Q: What chemical problem does this site pose?

A: The target, the beta-barrel domain-containing transferrin-binding protein B of Moraxella lacunata, presents a sheet mixing small, aromatic and charged residues. A binder must fit that uneven surface without burying unpaired charges. All structures and outcomes here are computed, and none is confirmed by experiment.

Q: The target is MVSYDGSSLYVHDNNIKVGAGSKFSVNFDQKTLTGTVAGVDLPNELIKLSATIKGNTFSGTQQNDKINIRTEGAFYGKNASELSGVFASDDGAVKGAYGARKQ

The starting 86-residue minibinder is LSSEIEVFGVPARGGAVDLYLFRLDENGRLKPVARIAIEEVEGELVVDVEYAEGVDPDEEPLRRVVERVRRLPREAKEAVLRRYRR

Predicted complex (target, then binder):
Amino acid sequence: MVSYDGSSLYVHDNNIKVGAGSKFSVNFDQKTLTGTVAGVDLPNELIKLSATIKGNTFSGTQQNDKINIRTEGAFYGKNASELSGVFASDDGAVKGAYGARKQ
Amino acid sequence: LSSEIEVFGVPARGGAVDLYLFRLDENGRLKPVARIAIEEVEGELVVDVEYAEGVDPDEEPLRRVVERVRRLPREAKEAVLRRYRR
Repeated sequence: MVSYDGSSLYVHDNNIKVGAGSKFSVNFDQKTLTGTVAGVDLPNELIKLSATIKGNTFSGTQQNDKINIRTEGAFYGKNASELSGVFASDDGAVKGAYGARKQ
Repeated sequence: LSSEIEVFGVPARGGAVDLYLFRLDENGRLKPVARIAIEEVEGELVVDVEYAEGVDPDEEPLRRVVERVRRLPREAKEAVLRRYRR
């Protein structure tokens, strides 16, 4: 398990807002990524993300209460030192982006 | 309407900024395409680009967006750094 910690942005009423942060746990052996994005305007204020890794990119869908949140992203830098991605609900009401560094 | 590149900025070490670029595909999904790092090195603002795996650097609109960032005047690059500085 490798931890990443970073920041986030989200879209609210067509305006970009800064989120409180993002945290990710990555298992390169199992090819899985899970994470959370905080400070997004949702009832829970915490978006849960899940993805499968293929090459240096990852994608997946995670149910957050009554909505599904898709995420897509990639690793960058030497030894996957950074990651970045986007997330969105199917109806477009929840969407944003994140960037994080390996801890 | 048009092909879109979405941009997300993150502060990086040394007062630098990483811009993460995503392309909207035909299914309406954002796919990662590149990272553009902007940093000051010895008084000059340097732009460094790393592409995601499998991405063609010459594919439009990505090529044009990257070149536009590389060609930004100093004042505009500094504005990007200020926008994303924490």

My colleague expects A52L with Y84F to weaken its binding. Is that so?

A: No, predicted binding is stronger, and this mutant becomes the working design. The start has no reliable docking arrangement. Now the binder's loop residue L52 rests against target A74 and Y76, while F84, in helix 2, makes no lasting contact. Leucine's extra nonpolar surface may help, but neither substitution is tested alone.

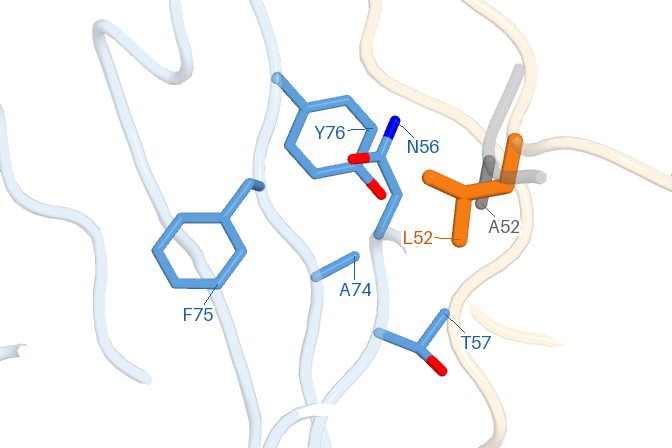
A52L near target A74 and Y76, with the old side chain gray, the new one orange and target residues blue. Each close-up shows one of several predicted models, with close polar atoms joined by dashes; the description keeps to bonds found in a majority of the models.

Q: Any benefit from R13E?

A: None; it is a large predicted liability, and the model no longer places the binder confidently. R13, in binder strand 1, has no consistent contact to lose, so contacts do not explain this.

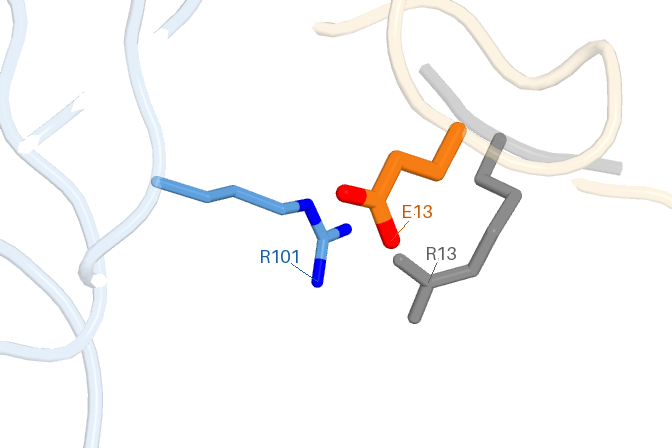
R13E near target R101.

Q: Up, down or flat for Y20L?

A: Up, by prediction, so it stays. In binder strand 2, tyrosine touches target Y76, S84 and G99 and hydrogen-bonds to E82; leucine lies against S84 and G85. Other contacts shift, with binder F22 gaining target E72 and binder P32 gaining target T57. The smaller side chain may let the sheets settle together.

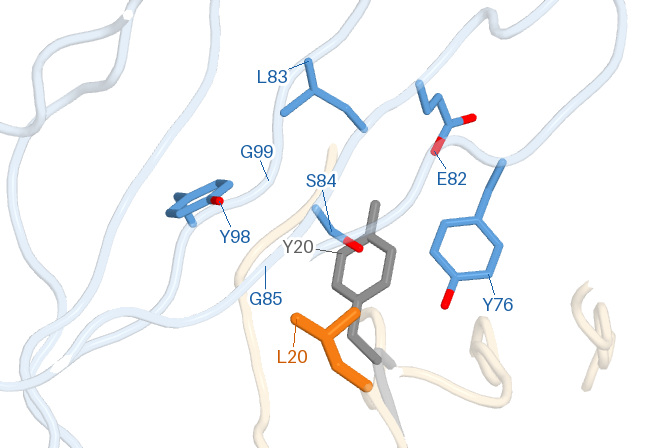
Y20L among target Y76, E82, S84 and G85.

Q: V10A would impair recognition. True?

A: True, severely so in the prediction. Valine in binder strand 1 sits against target A97 and Y98, and with alanine the docking becomes uncertain. This design may depend on that packing.

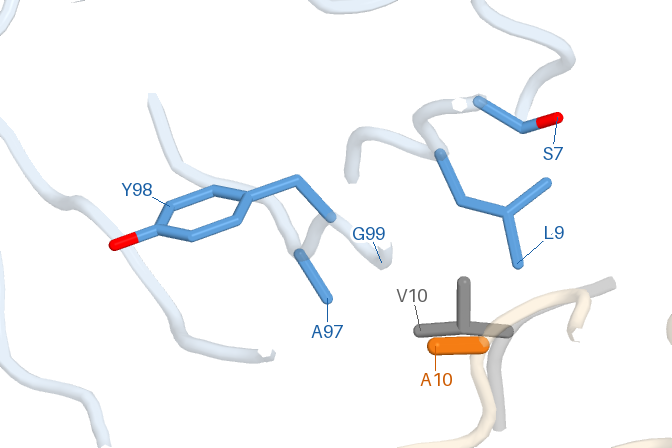
V10A beside target A97 and Y98.

Q: Would ordering R29K with P32E give me a better binder?

A: No, a much worse one is expected, with no dependable placement. In binder strand 3, R29 lies near the like-charged target R70, and P32 fits against target T57, G73 and A74. Lysine keeps the positive charge, while glutamate may bury a negative one; their effects cannot be separated.

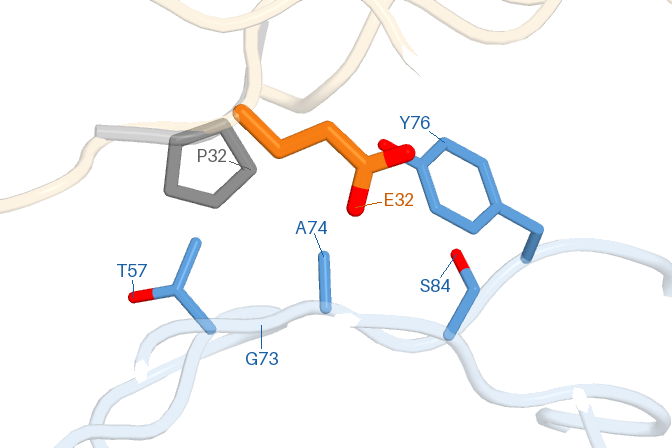
P32E, overlaid on the earlier pose, near target T57, G73 and A74.

Q: Is binding lower or higher after F8W, P11T, R35L and F84A?

A: Far lower, as modelled, and the docking is unresolved. Beforehand, binder F8 touches target V86, P11 makes a backbone hydrogen bond to target S7, R35 meets target Y76 and E82, and F84 touches target L9. Leucine cannot keep the E82 salt bridge, but no single substitution can be blamed.

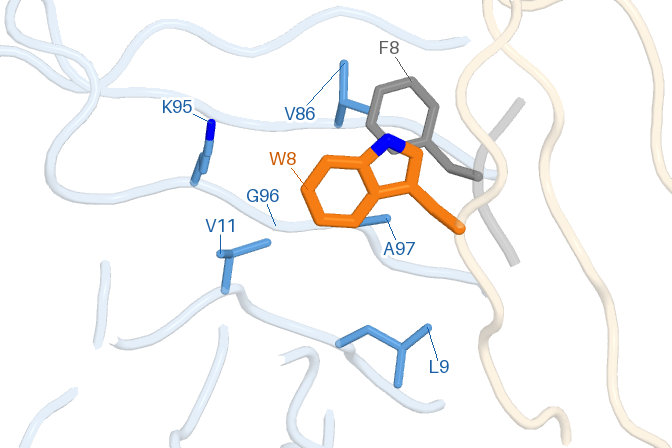
F8W near target V86 and A97.

Q: My colleague thinks V10Y, F22N, P32L and L52V together bind more poorly. Do you agree?

A: Yes, much more poorly by prediction, with no convincing complex. All four binder positions supply packing, including F22 against target E72, G85 and V86. Changing their size or polarity together probably spoils the fit.

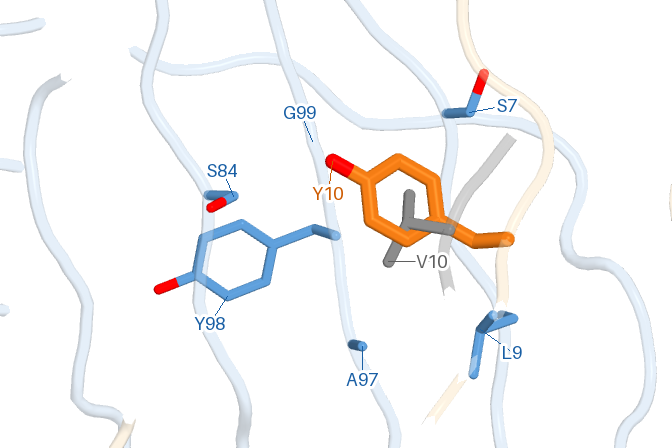
V10Y near target A97 and Y98.

Q: Any benefit from R13E, D25N, E53P and R86Q?

A: Yes, a predicted benefit, and all four carry forward. Binder R13 now lies near target R101, so glutamate replaces a repulsion with a salt bridge. In the binder's loops, P53 packs against target N56, which glutamate only grazes, and Q86 gains target V18. Binder N25 makes no stable contact. R13E alone fails in an earlier design, so its setting seems to matter, and credit remains shared.

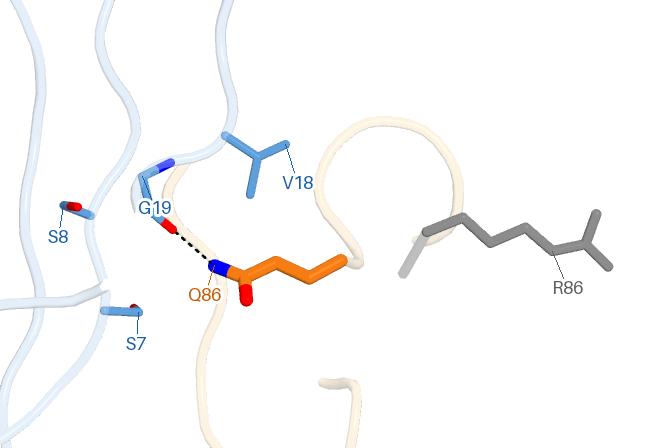
R86Q near target S7 and V18, with the old binder overlaid on the new pose.

Q: Up, down or flat for V10A with A37R?

A: Up in the model, and both stay. Binder A10 only brushes target A97 and Y98, but R37, in strand 3, forms a salt bridge with target E82 that alanine cannot, despite also approaching target R101. That bridge may offset the lost packing, or the intervening substitutions may make valine dispensable.

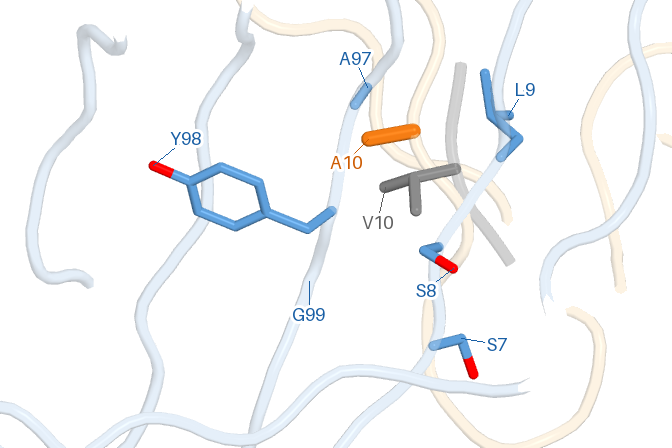
V10A near target S8, A97 and Y98.

Q: F8W alone would impair recognition. True?

A: Not true; predicted recognition holds steady, and phenylalanine stays. Either ring in binder strand 1 rests on target V86, so extra bulk apparently adds little.

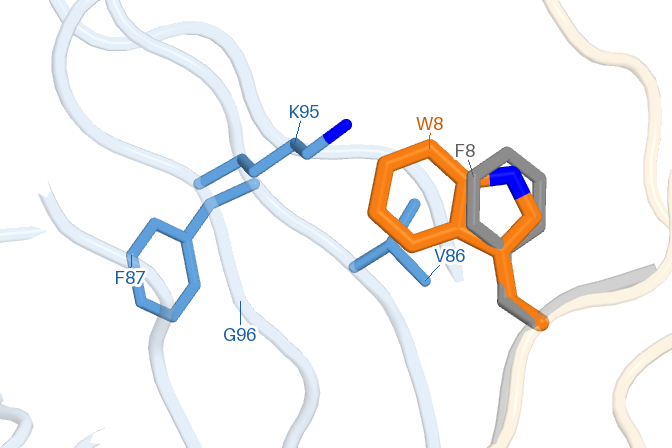
F8W beside target V86.

Q: Would ordering E39R give me a better binder?

A: Yes, the prediction is better, and it joins the working design. Neither residue at this position in binder strand 3 holds a target contact, so contacts leave the gain unexplained.

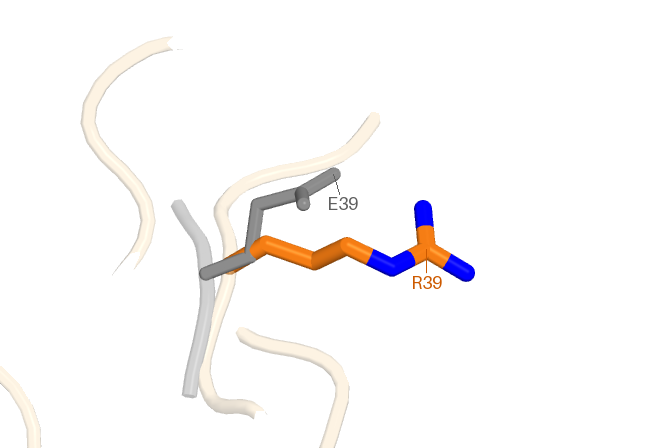
E39R, with no target residue close enough to draw.

Q: Is binding lower or higher after L52F?

A: Much lower, computationally, and the binder's placement becomes unreliable. Leucine fits against target A74 and Y76, where a larger, rigid ring may not have room.

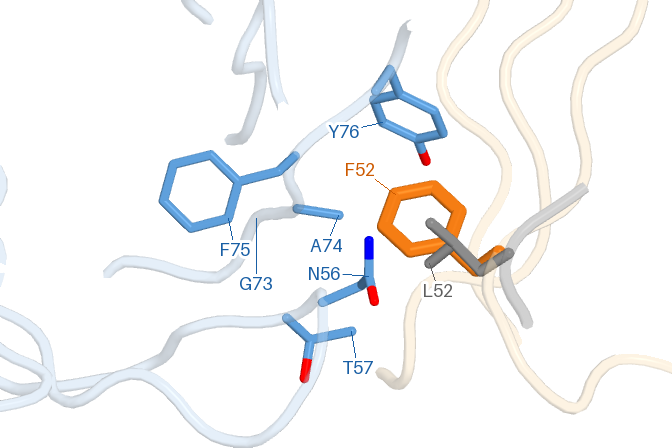
L52F, overlaid on the earlier pose, near target A74 and Y76.

Q: My colleague suspects L1S weakens binding. Does it?

A: No, predicted binding is comparable, and leucine stays. Neither residue at the binder's N-terminus engages the target steadily.

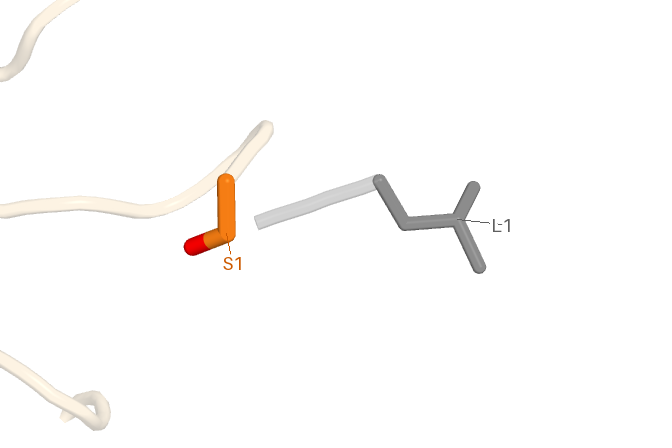
L1S, with the old binder overlaid on the new pose and no target residue close enough to draw.

Q: Any benefit from P11F?

A: None; it is a major predicted liability. Proline in binder strand 1 nestles against target S7, S8 and L9, whereas phenylalanine meets S84, Y98 and G99. Binder F8 loses target V86, E13 loses its packing on target R101, and A34 loses its backbone hydrogen bond to target Y76, suggesting that the ring displaces the sheet.

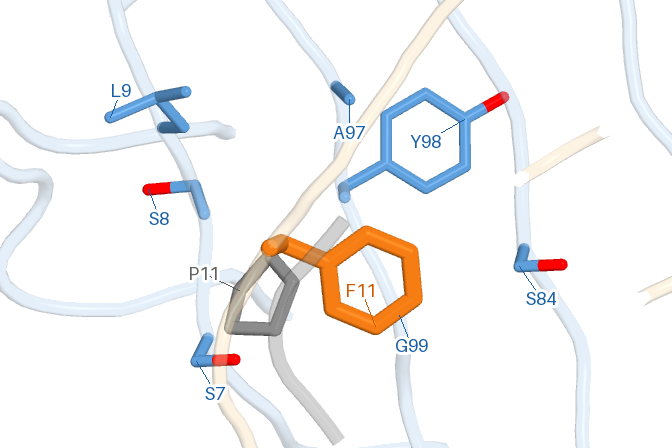
P11F among target S7, L9, Y98 and G99.

Q: Up, down or flat for L30V with A34E?

A: Down, as predicted binding goes, so both are dropped. In binder strand 3, V30 keeps leucine's contact with target E72, but E34 only skims target Y76, without alanine's backbone hydrogen bond. That loss may matter, though neither substitution is isolated.

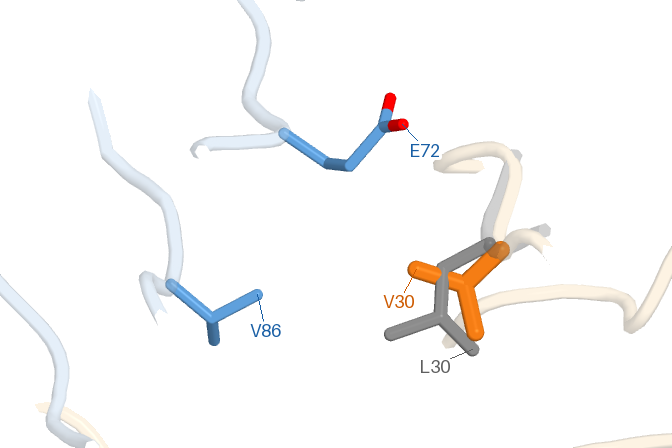
L30V near target E72 and V86.

Q: G9P would impair recognition. True?

A: Not true; predicted recognition improves, and proline stays. Both residues, in binder strand 1, just graze target L9 and A97. Contacts do not account for the gain, though proline may stiffen the backbone.

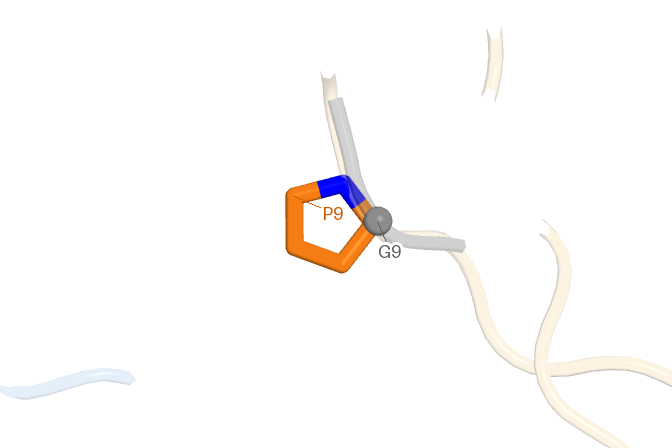
G9P, with no target residue close enough to draw.

Q: Which design is best overall?

A: That last mutant, which has a confident modelled interface and far better predicted binding than the start. Its sequence is LSSEIEVFPAPAEGGAVDLLLFRLNENGRLKPVARIRIREVEGELVVDVEYLPGVDPDEEPLRRVVERVRRLPREAKEAVLRRFRQ

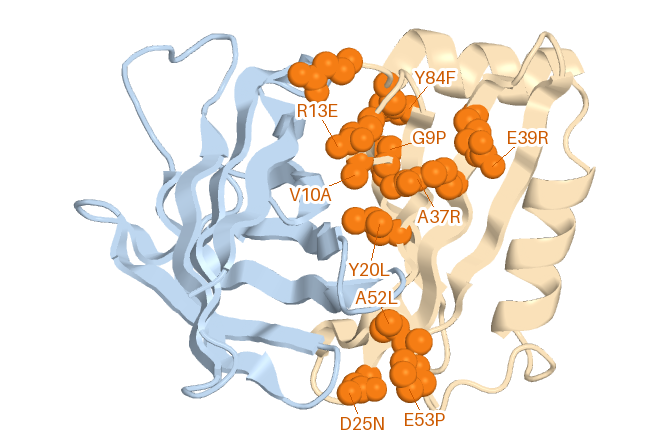
The final complex, with the target pale blue, the binder pale orange and side chains that differ from the start as orange spheres.

Q: What does this target want from a binder?

A: The predictions favor closely fitted nonpolar side chains: binder L20 over target S84 and G85, L52 against target A74 and Y76, and prolines at binder 11 and 32 against target S7 to L9 and T57, G73 and A74, respectively. Aromatic rings at binder 8 and 22 cover target V86, and binder F84 meets target L9 and I16.

They also favor complementary charges, with binder E13 facing target R101 and binder R35 and R37 facing target E82, along with the backbone hydrogen bond from binder A34 to target Y76.

They argue against phenylalanine at binder 11 or 52, tyrosine at 20 and, less certainly, glutamate at 32 or 34. Alanine at binder 10 and glutamate at 13 are favored only alongside other substitutions, so each needs judging in its surroundings.